Scientist: The target is the sensory transduction protein BceR from Bacillus subtilis: MFKLLLIEDDESLFHEIKDRLTGWSYDVYGIQDFSQVLQEFAAVNPDCVIIDVQLPKFDGFHWCRLIRSRSNVPILFLSSRDHPADMVMSMQLGADDFIQKPFHFDVLIAKIQAMFRRVHHYNTEPSTIKTWCGAAVDAEQNLVSNDKGSVELTKNEMFILKQLIEQKNKIVSREELIRSLWNDERFVSDNTLTVNVNRLRKKLDALQLGAYIETKVGQGYIAKEEDKFYD

The starting minibinder is: MKYIDVSDEEALKILKNYRKASEEYNEKYKKLKDEESKKKLDKAYDEPGKAAYYLLKSFGENDSEKLDKLIDELYQ

All structures and effects on binding here are computed predictions, plausible estimates rather than measurements.

What do the binder mutations Asp46Asn, Lys50Leu and Tyr53Met do together?

Colleague: They are expected to reduce affinity. Asn46 and Leu50 settle against the target's His83, but Met53 reaches only its Pro84 and Ala85, whereas tyrosine also covers Val88. Losing the broad ring may matter, though the mutations cannot be judged separately.

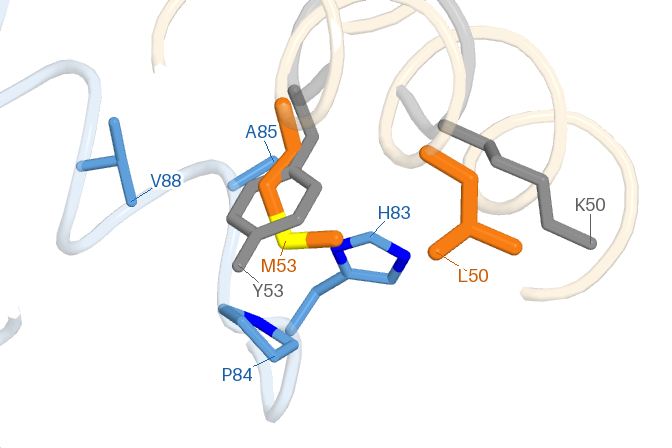
Tyr53Met and Lys50Leu, with old side chains gray, new ones orange, and target His83, Pro84, Ala85 and Val88 blue. Dashes in these pictures mark polar contacts in a single prediction; the text follows the consensus of the predictions, so the two can differ.

Scientist: What about Tyr75Ser, in helix 3?

Colleague: Predicted affinity falls sharply. Tyr75 lies against the target's Arg65 and Leu93, and with serine the binder has no reliable placement. A small polar group presumably cannot replace that aromatic surface.

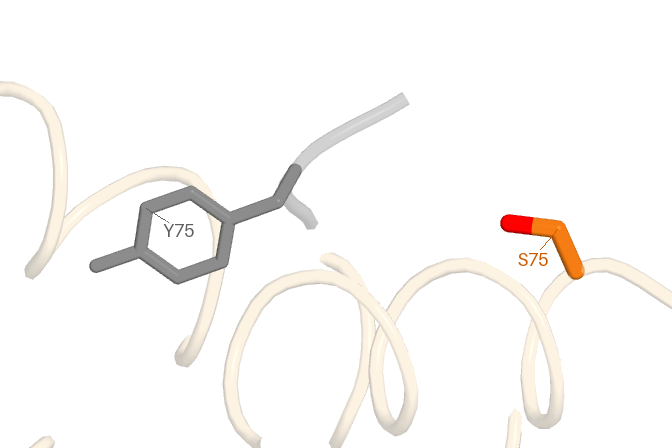
Tyr75Ser, with the binder models superimposed.

Scientist: And Tyr25Arg, Gly49Asp and Asp72Lys?

Colleague: Predicted affinity is about level, so the starting design remains the incumbent. The binder shifts, and Arg25 trades tyrosine's contact with target Arg81 for His83 and a salt bridge to Asp86. Asp49 hydrogen-bonds to the target's Ala85 backbone and Tyr230 but sits near the like-charged Asp86, while Lys72 gives up the bridge to target Arg65. Gains and losses may cancel.

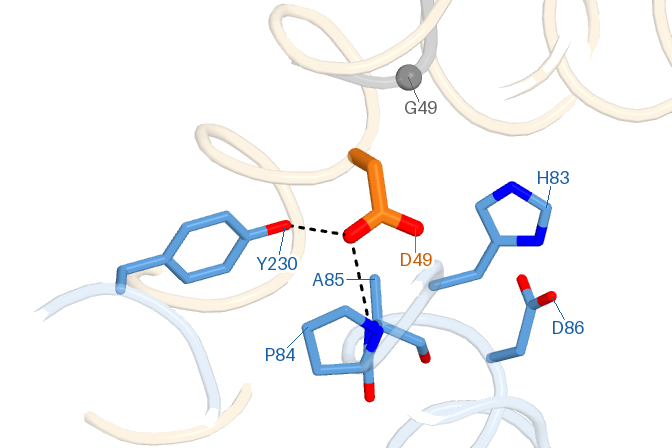
Gly49Asp beside target His83, Ala85, Asp86 and Tyr230.

Scientist: How do Gly49Ala, Ser64Ile and Glu65Asp fare?

Colleague: The modelled interface improves, and this variant becomes the incumbent. Ala49, in helix 2, rests on target His83, which glycine only grazes. In helix 3, Ile64 extends serine's contact with target Asn198 to Arg199. Asp65 pairs with target Lys202, whereas glutamate sits near the negative Asp205. Binder Asp68 also gains a bridge to target Arg199. Closer packing and better charge pairing could both contribute.

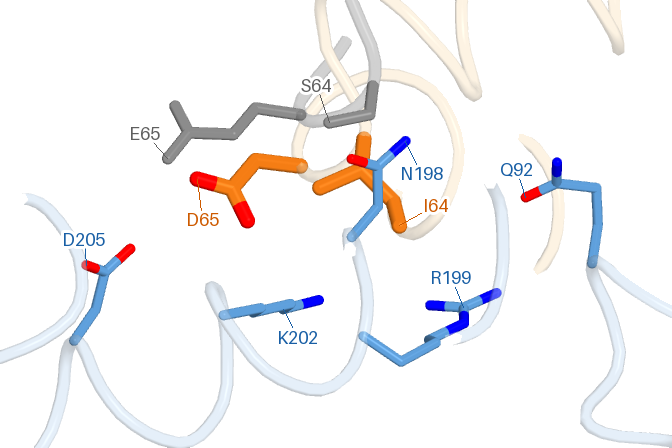
Ser64Ile and Glu65Asp near target Asn198, Arg199, Lys202 and Asp205.

Scientist: What happens with Ile64Glu on that background?

Colleague: The calculation shows no clear preference, and Ile64 stays. Glutamate leaves the target's Arg199 but hydrogen-bonds to its Asn198 and forms a salt bridge with its Arg201. Elsewhere, binder Tyr45 loses contacts, which may offset those gains.

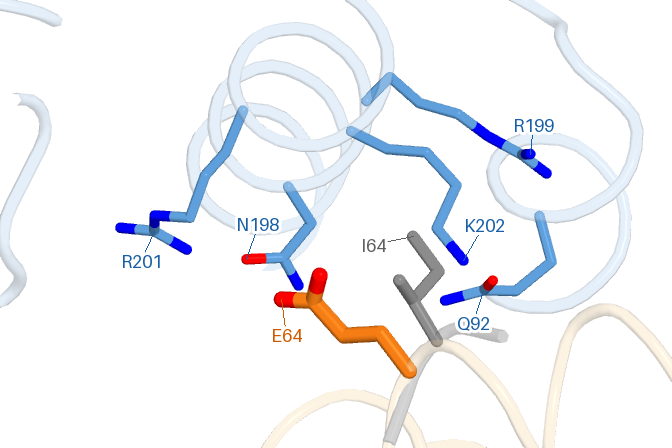
Ile64Glu among target Asn198, Arg199 and Arg201.

Scientist: What of Glu23Lys, Tyr25Arg and Asp68Glu?

Colleague: They are strongly disfavored by the calculation, with no dependable binding arrangement. In the incumbent, Glu23 has no stable partner, Tyr25 leans on target Arg81, and Asp68 bridges target Arg199 and Lys202. Arg25 is tolerated in the earlier combination, so it cannot simply be blamed here.

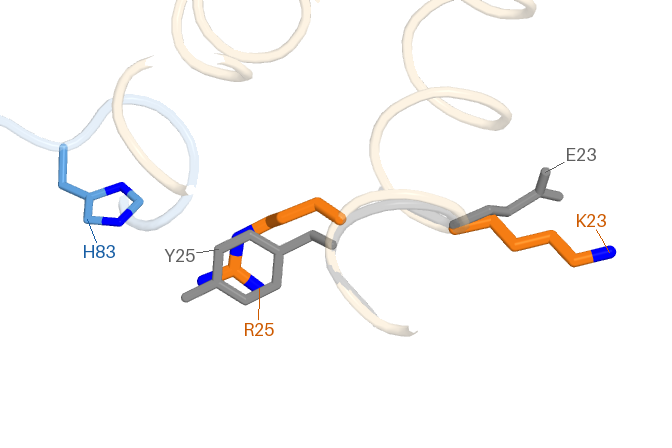
Tyr25Arg and Glu23Lys in superimposed binder models, with target His83.

Scientist: And Leu56His, in helix 2?

Colleague: It is expected to reduce affinity greatly. Leu56 nestles against the target's Val88 and Met89, and with histidine no convincing complex emerges. That hydrophobic patch probably offers a polar ring little compensation for shedding water.

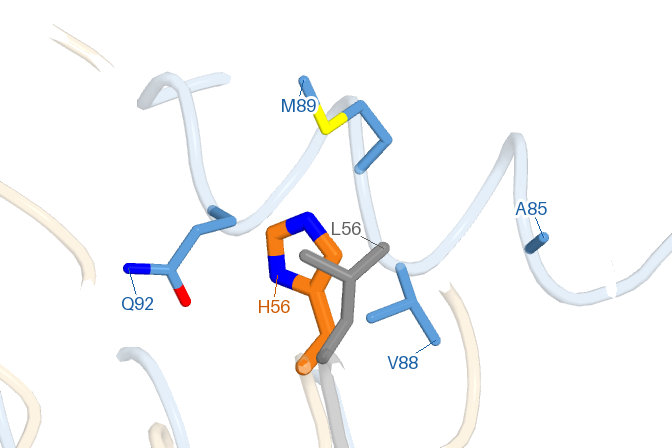
Leu56His with target Ala85, Val88, Met89 and Gln92.

Scientist: What does Glu23Leu do in helix 1?

Colleague: Predicted affinity rises slightly, and Leu23 joins the incumbent. Glutamate makes no lasting contact, whereas leucine touches target Asp59. The small gain may come from added packing, or from removing a negative charge near that aspartate.

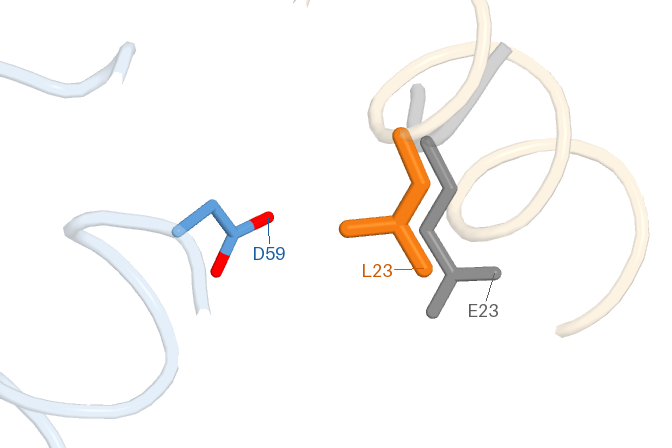
Glu23Leu beside target Asp59.

Scientist: How about Arg19Gln, Ala49Asp and Ile64Pro?

Colleague: The modelled interface deteriorates badly. Position 19 has no regular partner either way, and Pro64 only brushes target Asn198. Asp49 adds hydrogen bonds to the target's His83 and Ala85 backbone, but again approaches its Asp86. The binder shifts, and its Tyr45 loses target Arg81. Charge repulsion is a plausible cause, perhaps softened in the earlier Asp49 variant by Arg25 pairing with Asp86.

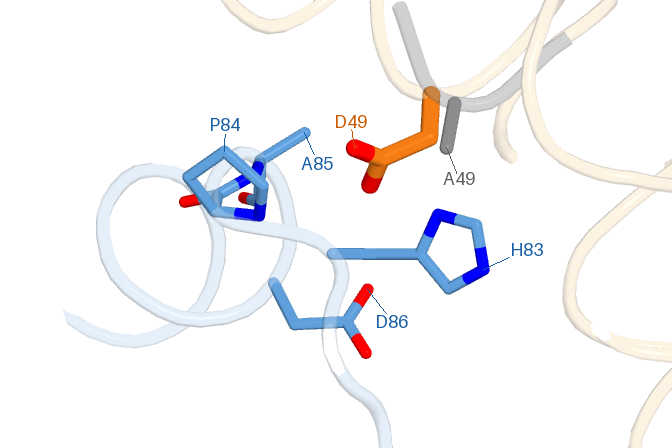
Ala49Asp against target His83, Pro84, Ala85 and Asp86.

Scientist: What comes of Asp46Gln, Lys57His and Asp68Gln?

Colleague: Predicted affinity falls slightly. Gln46 keeps the hydrogen bond to target His83, and His57 gains one to target Asn191. Gln68 bonds to the target's Gln92 backbone but gives up the salt bridges to Arg199 and Lys202. Neutral hydrogen bonds may not quite repay the lost charge pairing.

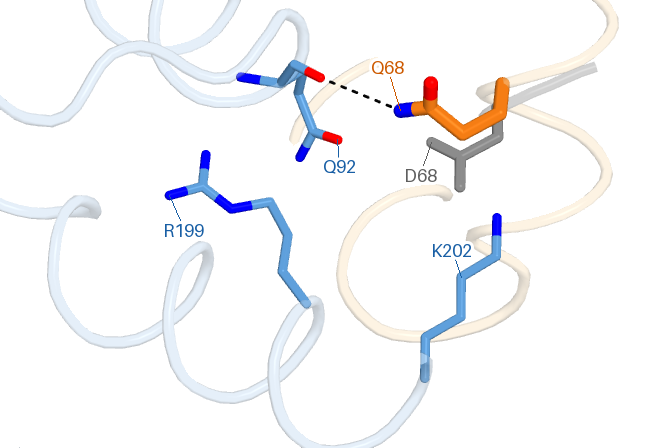
Asp68Gln with target Gln92, Arg199 and Lys202.

Scientist: And Tyr18Lys, in helix 1?

Colleague: The calculation heavily disfavors it and cannot place the binder with confidence. Tyr18 covers the target's Ala85 and Met89 while hydrogen-bonding to its Asp86. Lysine could in principle pair with that aspartate, but its flexible, charged chain seems a poor substitute for the ring.

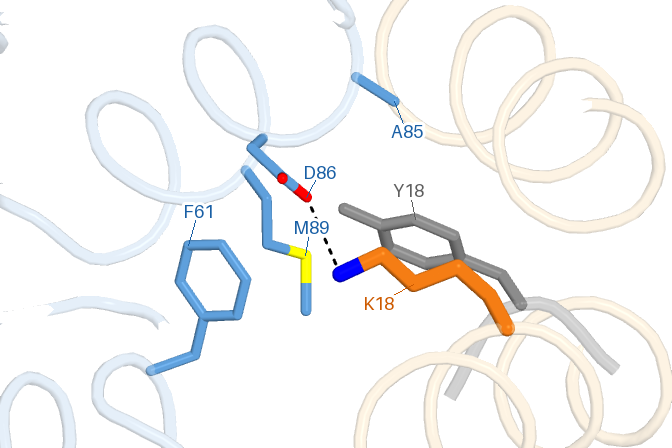
Tyr18Lys near target Phe61, Ala85, Asp86 and Met89.

Scientist: What does Tyr75Asp give?

Colleague: A large fall in predicted affinity, with no trustworthy pose. The incumbent's Tyr75 lies across target His62, Arg65 and Met89. Aspartate fares poorly, as serine does, despite the nearby arginine, which suggests that this site needs a broad side chain more than an opposite charge.

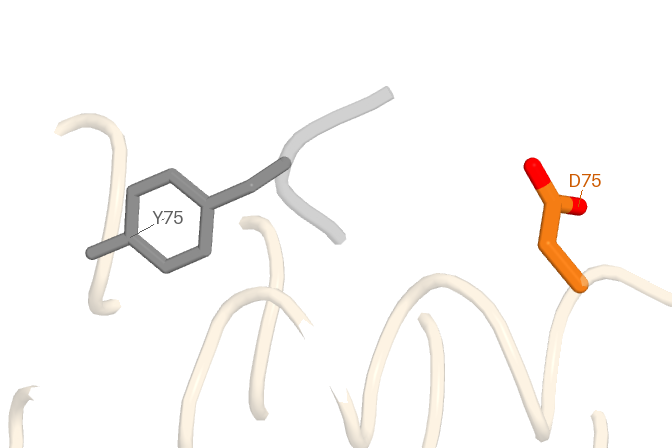
Tyr75Asp, with the binder models overlaid.

Scientist: Suppose the variant has Tyr18Met, Tyr29Phe and Lys50His?

Colleague: That is expected to reduce affinity. Met18 keeps contact with the target's Ala85 and Met89 but lacks the hydrogen bond to Asp86. Phe29 loses a faint contact with target Gln54, and position 50 still only skims target His83. Retained packing may explain why this is milder than Tyr18Lys, although methionine's effect is not isolated.

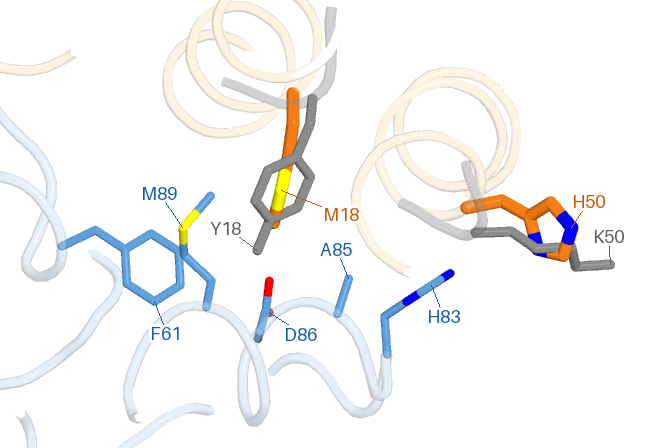
Tyr18Met and Lys50His with target His83, Ala85, Asp86 and Met89.

Scientist: And Tyr18Asp, Tyr45Glu and Leu56Ser?

Colleague: The modelled interface deteriorates severely, leaving no credible docking. Beyond the hydrophobic contacts of Tyr18 and Leu56, this removes Tyr45, which lies against the target's His83 and hydrogen-bonds to its Arg81 and Asp86. Both new acids also replace partners of Asp86, so repulsion may compound the lost packing.

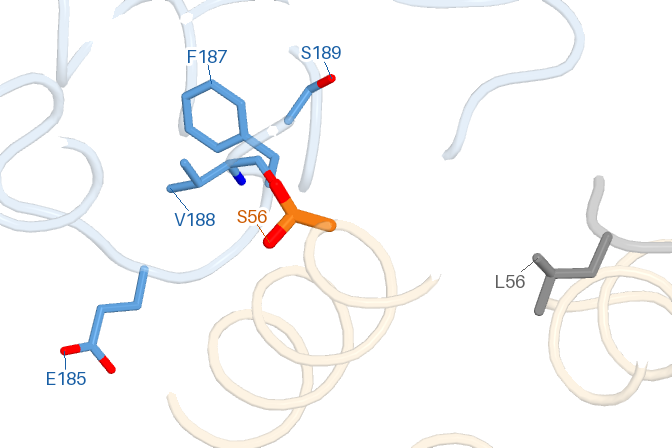
Leu56Ser in superimposed binder models, with the target residues at positions 185, 187, 188 and 189.

Scientist: What does Asp68Glu do by itself?

Colleague: Predicted affinity falls. Glutamate keeps the bridges to target Arg199 and Lys202, so the local contacts don't explain it. Binder Tyr45 loses its hydrogen bond to target Arg81 and its packing against Asp86, hinting that the longer side chain alters the fit elsewhere.

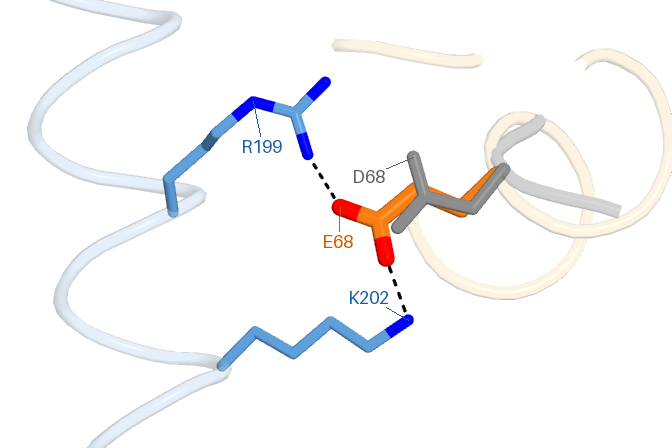
Asp68Glu with target Arg199 and Lys202.

Scientist: How does Tyr29Glu fare, in helix 1?

Colleague: It is expected to enhance affinity and is carried forward. Tyrosine scarcely reaches target Gln54, whereas glutamate hydrogen-bonds to target Ser80. A carboxylate is a good acceptor, and probably serves this polar spot better than an underused ring.

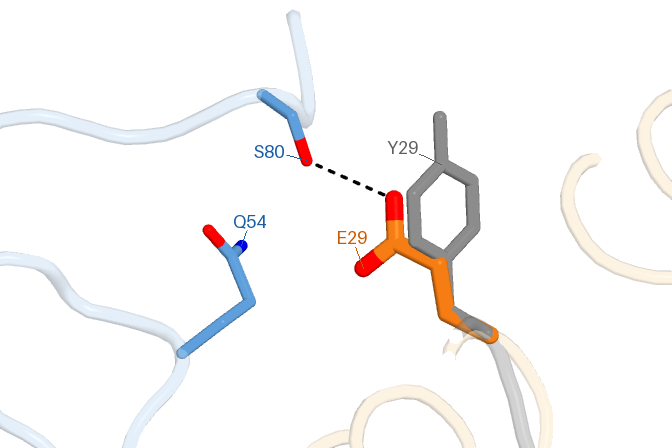
Tyr29Glu near target Gln54 and Ser80.

Scientist: And Phe59Leu, in helix 2?

Colleague: Predicted affinity is essentially unchanged, so Phe59 stays. Neither side chain consistently meets the target, and a new hydrogen bond from the binder's Asn26 backbone to target Gln54 brings no evident benefit.

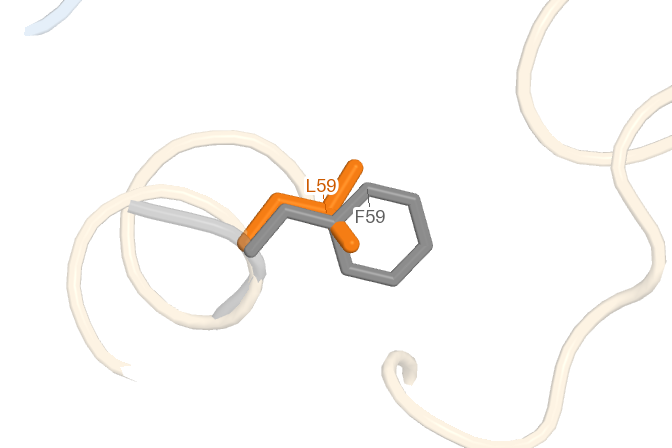
Phe59Leu on the binder.

Scientist: What about Ile64Pro alone?

Colleague: The modelled interface holds about steady, and the incumbent stands. Proline keeps contact with target Asn198 but not Arg199, and the bridges from binder Asp65 to target Lys202 and binder Asp68 to target Arg199 disappear. Proline often disturbs helices, yet is tolerated here. That points toward Asp49 in the earlier Pro64 combination, without proving it.

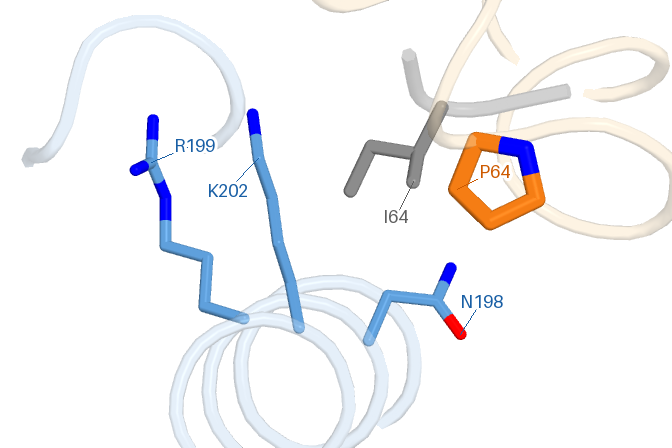
Ile64Pro beside target Asn198, Arg199 and Lys202.

Scientist: Which design comes out best overall?

Colleague: The one carrying Glu23Leu, Tyr29Glu, Gly49Ala, Ser64Ile and Glu65Asp. It is strongly favored over the start by the calculation, with moderate confidence in its predicted interface. Its sequence is: MKYIDVSDEEALKILKNYRKASLEYNEKEKKLKDEESKKKLDKAYDEPAKAAYYLLKSFGENDIDKLDKLIDELYQ

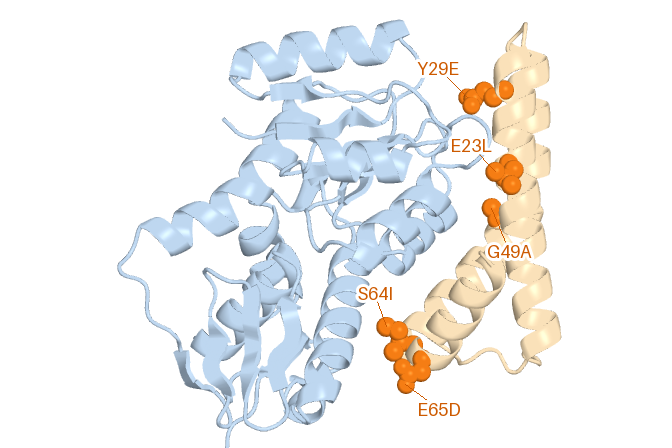
The final complex, with the target pale blue, the binder pale orange and the mutated side chains as orange spheres.

Scientist: So what does this target want from a binder?

Colleague: The predictions favor aromatic and hydrophobic cover around the target's Ala85, Val88 and Met89. Single mutations make the clearest case for binder Tyr18, Leu56 and Tyr75, where the polar or charged replacements tried are very costly. Binder Tyr45 and Tyr53 line the same region, though they are changed only in combinations.

Around that core, the calculation favors a binder with Glu29 accepting a hydrogen bond from target Ser80 and, slightly, Leu23 against target Asp59. Short acids at binder positions 65 and 68 suit the target's basic Arg199 and Lys202 patch, with the direct evidence at 68, where even glutamate lowers predicted affinity. Binder position 49 seems safest small and neutral, avoiding an uncompensated acid beside target Asp86, while positions 59 and 64 leave room for variation.